Engineer: The site on this GAF domain-containing protein from Photobacterium mixes greasy side chains with an arginine, a histidine and exposed backbone. How does a nanobody cover the oily parts while satisfying the polar ones?

The target: MHTEYSESENVIRRLNEIAQLYDKGFDAQMNALIQLGLERFNLDIGILAQVEGDTYTIRHCICPEHMPLMPGNQFEFGMTYCAVTCESNGVVAVEHVGNSDILGSHPAYRHFGLESYIAIPIHVGGVTWGTLNFSSPAPYPRAFKDIDTDTLQLMASWIETELVRRMQENER

The starting nanobody: QLQLVESGGGLVQAGGSMRLSCAASRNIVFWVVGWHRQAPGKQRELVAKIRPLSTDYADSVKGRFTISRDNTKNTVYLQMNSLKVEDTAVYYCAAGEGPDGPEYWGQGTQVTVSS

Modelled complex:
């Protein structure tokens, strides 16, 4: 009852703090949200990416300094785990991709070599906008639990709400 | 249309170190690049592989060899430490990760480790 609730309470508190960054811009908010996710899941790579047709575009990311990922990088959608995530009805969570039936034969595994992955689609107006995902080159040291996937759903819902809010603000 | 040129091979004493370089003719930042080796009378084997977000090593070289990339020079390196006589081989740089393996290969560079 103590550790899991403390982590959930911390995420909610941090999301409220991130809401206070509205005037600093969406980039500042997403940088803080991705940092929160990296801390919560203890993973190395966090990405908010947009999908437009067959193109996967990194909009915001945090990764180790030796990795070449940065905003604006583009990849073929089908060559990313994102294609699997977008076909799902929810969270995709894989502790060890090399042993997974859903990702172990995916061309992205051969190409990028990521062994742990937790991700969720982002929808705007009922349409897939992209994905929020966290990953590492090493396998995850435990099973992902319902509290982990619930946390990612909360973060995704927060992003979806903020995207709609900012789109409506720009339309005024 | 990608060209790969290896350099840095030669003769070295057992226990010594050597660095191989693989210069690419174009940007390889998001490519899969690997080093393979072929000893006389043996099949070519993967030694080390660098992907955009990960690296992988053959068990026989883990802890002794390090693959790295300098994206400003379009160059991949293989740092080889604690060399053994059994590391003697022609080392090839390879790029790409198609269904049939790498699509582009360099000419190879000889590494000879003397006892």
């Amino acid at each position: 009852m103590h550790t899991e609730y403390s982590e959930s309470e911390n995420v909610i508190r941090r999301l409220n703090e991130i809401a206070q960054l509205y005037d600093k811009g969406f980039d500042a908010q997403m940088n803080a949200l991705i940092q929160l996710g990296l801390e919560r899941f203890n993973l190395d790579i966090g990405i908010l990416a947009q999908v437009e047709g067959d193109t996967y575009t990194i909009r915001h990311c945090i990764c180790p300094e030796h990795m070449p990922l940065m905003p604006g990088n583009q990849f073929e959608f089908g060559m990313t785990y994102c294609a699997v995530t977008c076909e799902s009805n929810g969270v995709v969570a894989v502790e060890h991709v090399g042993n997974s039936d859903i990702l172990g034969s995916h061309p992205a595994y051969r190409h990028f070599g990521l062994e742990s992955y937790i991700a969720i689609p982002i929808h705007v107006g009922g349409v897939t906008w992209g994905t929020l995902n966290f990953s590492s080159p090493a396998p995850y040291p435990r099973a992902f639990k319902d509290i982990d996937t619930d946390t990612l759903q909360l973060m995704a819902s927060w992003i979806e709400t903020e995207l709609v809010r900012r789109m409506q603000e720009n339309e005024r | 249309q990608l060209q790969l040129v290896e350099s840095g091979g030669g003769l070295v004493q057992a226990g010594g170190s050597m660095r191989l370089s693989c210069a690419a003719s174009r940007n390889i930042v998001f490519w899969v690049v690997g080093w393979h080796r072929q000893a006389p009378g043996k099949q070519r084997e993967l030694v080390a592989k660098i992907r955009p977000l990960s690296t992988d090593y053959a068990d026989s070289v883990k802890g002794r060899f390090t693959i790295s990339r300098d994206n400003t020079k379009n160059t991949v390196y293989l740092q080889m430490n604690s060399l053994k006589v059994e590391d003697t081989a022609v080392y090839y740089c390879a790029a790409g990760e198609g269904p049939d393996g790498p699509e582009y290969w360099g000419q190879g560079t000889q590494v000879t480790v003397s006892s």

Analyst: Every structure and outcome here is a computed prediction, with no assay behind it. Numbering runs sequentially along each chain, without an antibody scheme. Initially, the binder's CDR1 lies against target P68, N73, F75 and H111, CDR2 gathers around target F112, and CDR3 touches target R110.

Engineer: Binder R51, in CDR2, hydrogen-bonds to the backbone of target R110 and rests against F112. Before I put R51L on the order sheet, does it hurt binding?

Analyst: No, it is predicted to help, and this candidate becomes the incumbent, the design that new mutations build on. Leucine contacts target H111 and F112. Binder E97 gains packing and a hydrogen bond with H111, while binder S54 shifts its hydrogen bond from the backbone of target F112 to that of G113. Leucine may fit those rings better than a long, charged chain.

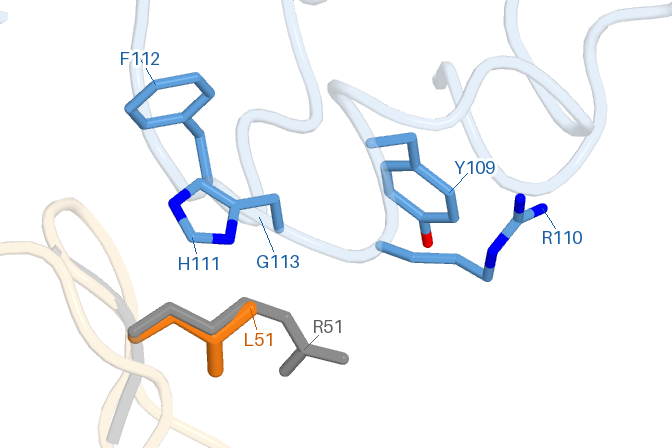
R51L beside target R110, H111 and F112, with the old side chain gray, the new one orange and target residues blue. Dashes in these pictures mark polar contacts in a single prediction; the text follows the consensus of the predictions, so the two can differ.

Engineer: Binder L51 now sits against target H111 and F112. What happens to binding with L51V?

Analyst: It probably deteriorates sharply, and no reliable bound arrangement emerges. Valine is shorter and may not reach the rings.

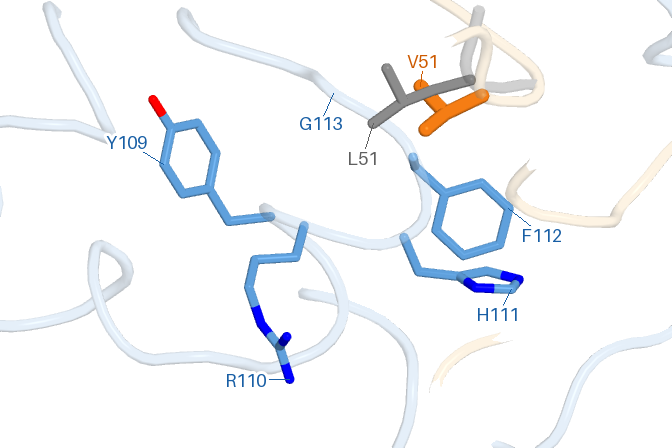
L51V near target H111 and F112.

Engineer: Would L51N, at that same ring contact, make the binder better?

Analyst: Probably not; it looks far worse, with no dependable placement. Asparagine is roughly leucine's size, so the likely problem is a polar amide where the rings favor hydrocarbon.

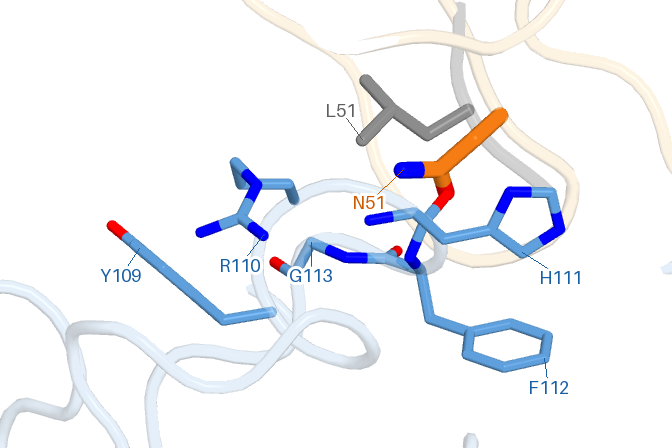
L51N with target residues Y109 through G113.

Engineer: Binder V32, in CDR1, touches target H111. Binder L53, in CDR2, nestles among target I45, M67, L69, F112 and L114, with a backbone hydrogen bond to F112. Would V32A/L53I hurt how the binder sticks?

Analyst: Yes, it's predicted to hurt badly, leaving the docking uncertain. Alanine may leave a gap and isoleucine may fit the hydrophobic patch poorly, but their effects can't be separated.

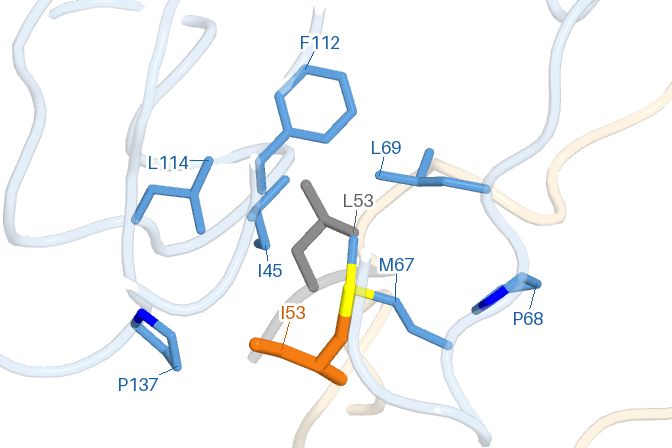
L53I among target I45, M67, L69, F112 and L114.

Engineer: Back at the leucine against target H111 and F112, say what L51D does to the interaction.

Analyst: It is expected to loosen it greatly, and no trustworthy complex results. Burying a carboxylate beside phenylalanine probably costs too much lost hydration.

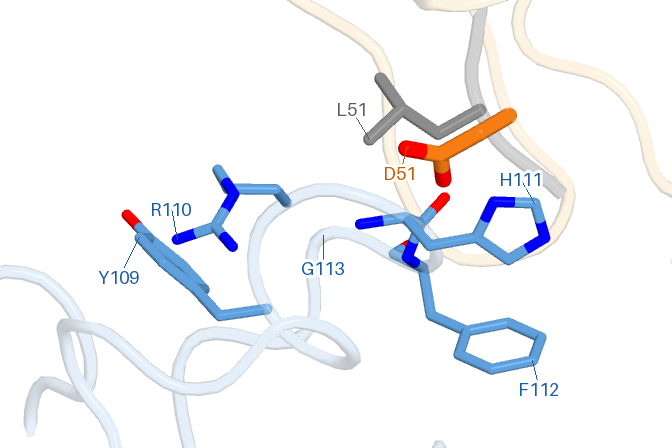
L51D beside target R110, H111 and F112.

Engineer: Binder L51 shares target H111 with binder E97, which hydrogen-bonds to it from CDR3. Is L51W/E97Y likely to strengthen binding?

Analyst: No, it is predicted to weaken it severely. There are no reliable contacts to inspect, but tryptophan could crowd the site, and tyrosine could forfeit that hydrogen bond.

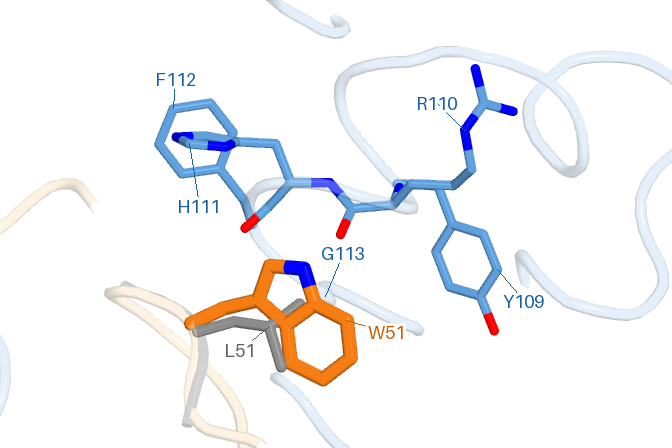
L51W near target H111 and F112.

Engineer: L53E replaces the leucine in the patch around target M67, L69 and F112. Before I order it, does it hurt binding?

Analyst: Yes, predicted binding suffers heavily, and the binder finds no convincing position. Those nonpolar side chains presumably offer nothing to compensate a buried charge.

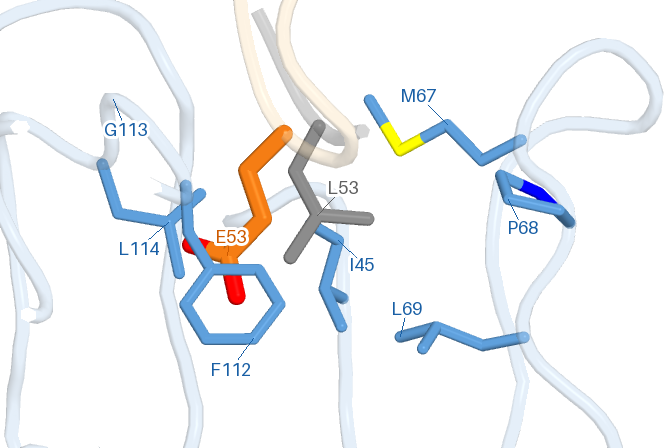
L53E among target I45, M67, L69, F112 and L114.

Engineer: Binder V32 and L51 both touch target H111. What happens with V32K/L51Y?

Analyst: Predicted binding falls off steeply, with the geometry unresolved. Both mutations add bulk near the histidine and one adds charge, so either could be responsible.

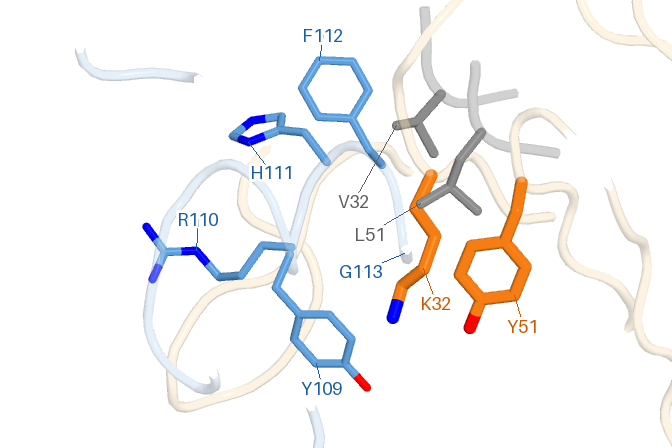
V32K/L51Y around target R110, H111 and F112.

Engineer: In CDR2, binder P52 leans on target H111 and F112, and binder S54 hydrogen-bonds to the backbone of target G113. Would P52I/S54Y make the binder better?

Analyst: Probably not; it looks far worse, and the binder can't be placed with any certainty. Tyrosine may be too large for serine's spot against the target backbone, and isoleucine may reshape the loop. This candidate doesn't tell us which matters more.

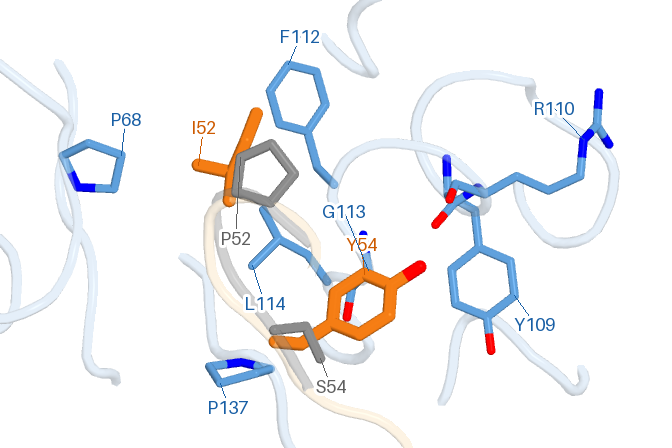
P52I/S54Y near target P68, F112, G113 and P137.

Engineer: Would L51I, putting leucine's isomer against target H111 and F112, hurt how the binder sticks?

Analyst: Yes, it's predicted to hurt a great deal, with no credible docking. Isoleucine, like valine, branches next to the backbone, which suggests that shape matters here as well as greasiness.

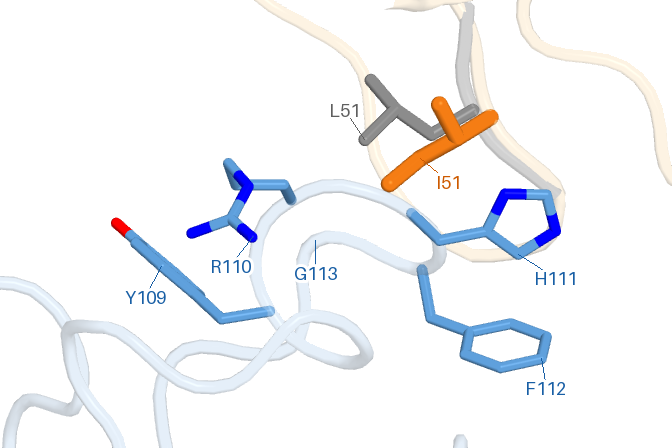
L51I beside target R110, H111 and F112.

Engineer: Take the binder's proline against target H111 and F112 by itself. Say what P52H does to the interaction.

Analyst: The modelled interaction loosens drastically, and no clear bound position remains. An imidazole is probably too bulky and polar for the space beside the target's two rings.

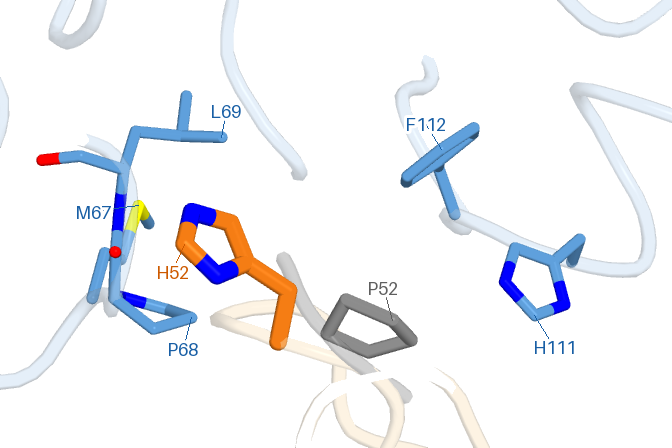
P52H near target M67, P68, L69, H111 and F112.

Engineer: Is P52Q, a more flexible replacement facing the same rings, likely to strengthen binding?

Analyst: No, it is expected to weaken it sharply, again without a reliable complex. Glutamine and histidine are both longer and more polar than proline, so this position may need something small and nonpolar.

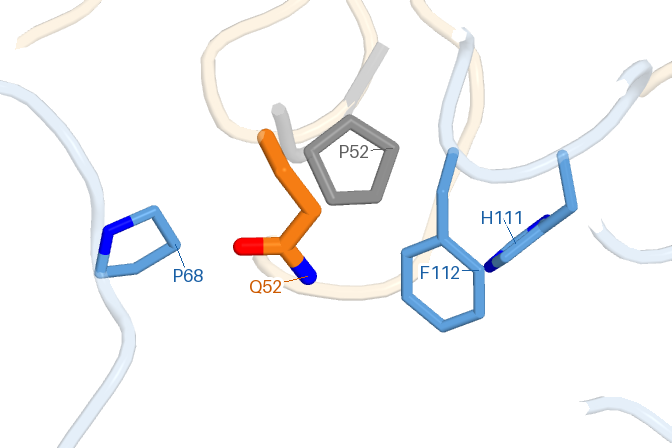
P52Q beside target P68, H111 and F112.

Engineer: L51R/S54G puts arginine back in place of the leucine touching target H111 and F112, and removes the serine side chain at target G113. Before it goes on the order sheet, does it hurt binding?

Analyst: Yes, computed binding suffers greatly, and the contacts can't be trusted. The reversion presumably gives up leucine's advantage. The starting design does dock with that arginine, though, which hints that glycine adds harm, perhaps by losing a hydrogen bond or making CDR2 floppier.

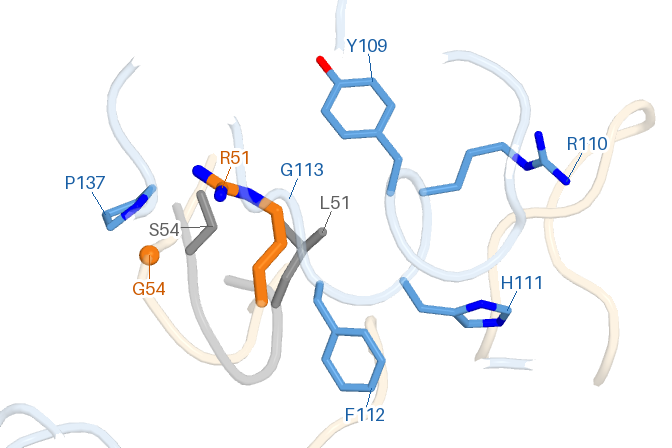
L51R/S54G around target R110, H111, F112 and G113.

Engineer: Binder G96, in CDR3, has no consistent contact with the target. What happens to binding with G96E?

Analyst: It is predicted to improve, making R51L/G96E the incumbent. The glutamate forms a salt bridge with target R110. Binder P99 now touches target H111, while binder E97 loses its packing and hydrogen bond there. Pairing with the arginine's positive charge probably helps outweigh that loss.

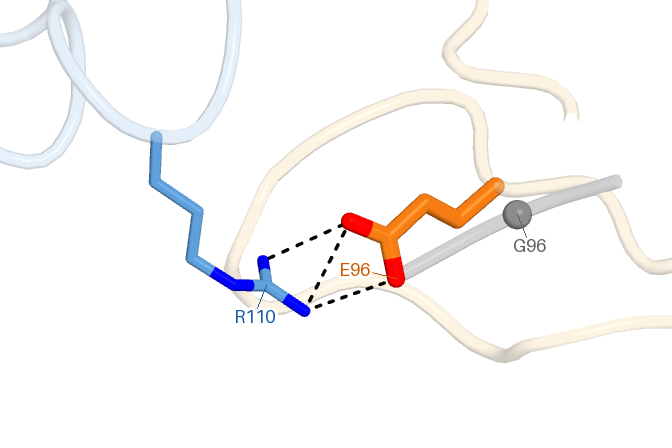
G96E with target R110.

Engineer: In this incumbent, binder L51 still meets target H111 and F112, and binder S54 rests on target G113. Would L51T/S54G make the binder better?

Analyst: Probably not; it looks much worse, with no settled arrangement. Threonine combines valine's early branching with a polar group, and both features seem unwelcome at position 51. Glycine may contribute too.

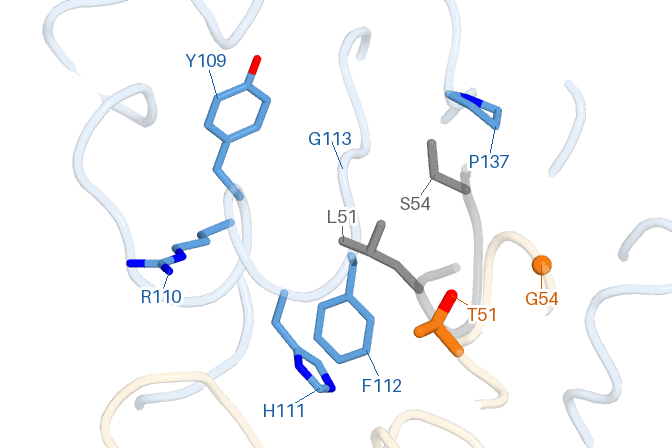
L51T/S54G near target H111, F112, G113 and P137.

Engineer: Binder K49, in CDR2, only grazes target R110, and binder E97 now just brushes target H111. Would K49A/E97S hurt how the binder sticks?

Analyst: Yes, it's predicted to hurt, though less drastically than the previous candidate. Alanine makes no lasting contact, serine still only brushes H111, and binder P99 loses its packing on that histidine. The two charged residues may help position the loops, but neither can be singled out.

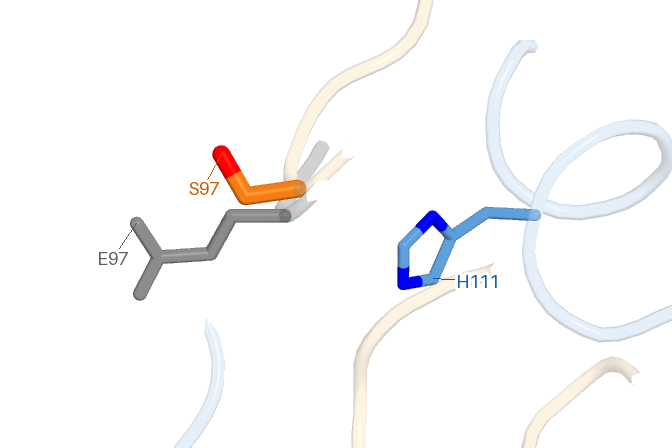
E97S beside target H111.

Engineer: Binder G98, in CDR3, has only glancing contact with target H111. Say what G98Y does to the interaction.

Analyst: Nothing notable; the predicted interaction holds, and the incumbent keeps its glycine. Tyrosine hardly engages the histidine either. Binder D100 gains a salt bridge with target R110, and the contacts don't explain why that brings no benefit.

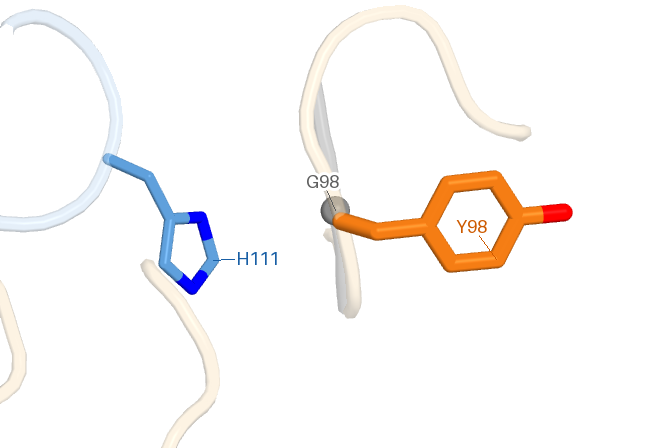
G98Y near target H111.

Engineer: Binder P52 lies against target H111 and F112, while binder D100, in CDR3, scarcely reaches target M79. Is P52V/D100Y likely to strengthen binding?

Analyst: Yes, that is the prediction, and both mutations join the incumbent. Valine keeps both ring contacts and adds a backbone-to-backbone hydrogen bond with target H111, while tyrosine settles against target M79 and P107. Binder L53 regains its backbone hydrogen bond with target F112, and binder L51 loses its packing on H111. Valine is small and nonpolar but has the backbone NH that proline lacks, and tyrosine probably suits methionine and proline better than aspartate does. Either or both could account for the gain.

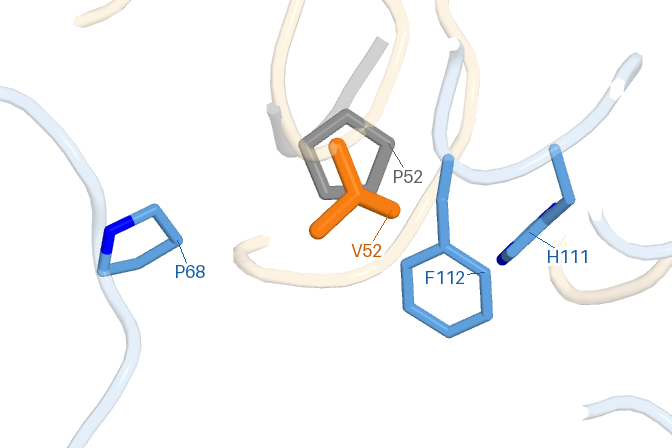
P52V beside target P68, H111 and F112.

Engineer: Which design comes out best overall?

Analyst: The one carrying R51L/P52V/G96E/D100Y. It is predicted to bind far better than the start, and its interface is modelled with confidence.

The final nanobody: QLQLVESGGGLVQAGGSMRLSCAASRNIVFWVVGWHRQAPGKQRELVAKILVLSTDYADSVKGRFTISRDNTKNTVYLQMNSLKVEDTAVYYCAAEEGPYGPEYWGQGTQVTVSS

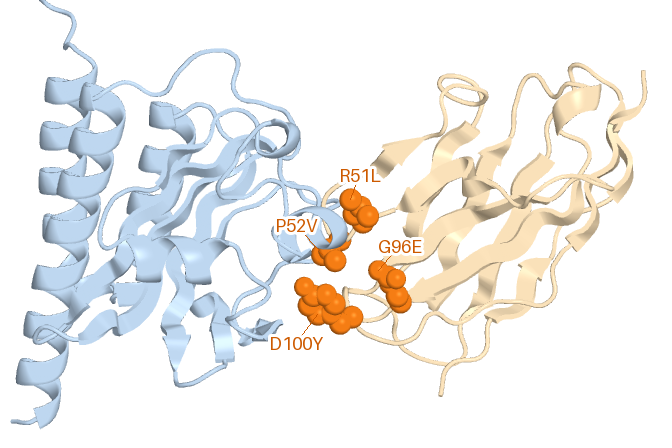
The whole final complex, with the target pale blue, the binder pale orange and the side chains that differ from the start as orange spheres.

Engineer: So what does this target want from a binder?

Analyst: The predictions favor a closely fitted, nonpolar CDR2 around target F112. On the binder, that means leucine at 51 against target R110 and F112, a small hydrocarbon such as valine at 52, and leucine at 53 among target M67, L69, F112 and L114. With serine at 54, the loop also hydrogen-bonds to the target backbone from H111 to G113.

In CDR1, binder V29 and F30 cover target P68, F30 also reaches target N73 and F75, and binder V32 meets target H111, though no candidate isolates their contributions. In CDR3, the predictions favor glutamate at 96, although its salt bridge to target R110 is not among the final design's steady contacts. Binder P99 and Y100 cover target M79 and P107, with the tyrosine supported only alongside P52V.

The predictions argue against short polar or beta-branched residues at 51, larger polar ones at 52, and negative charge at 53. Aromatics at 51, isoleucine at 53, and replacements for binder V32, S54, K49 or E97 also fare poorly, but only paired mutations support those warnings.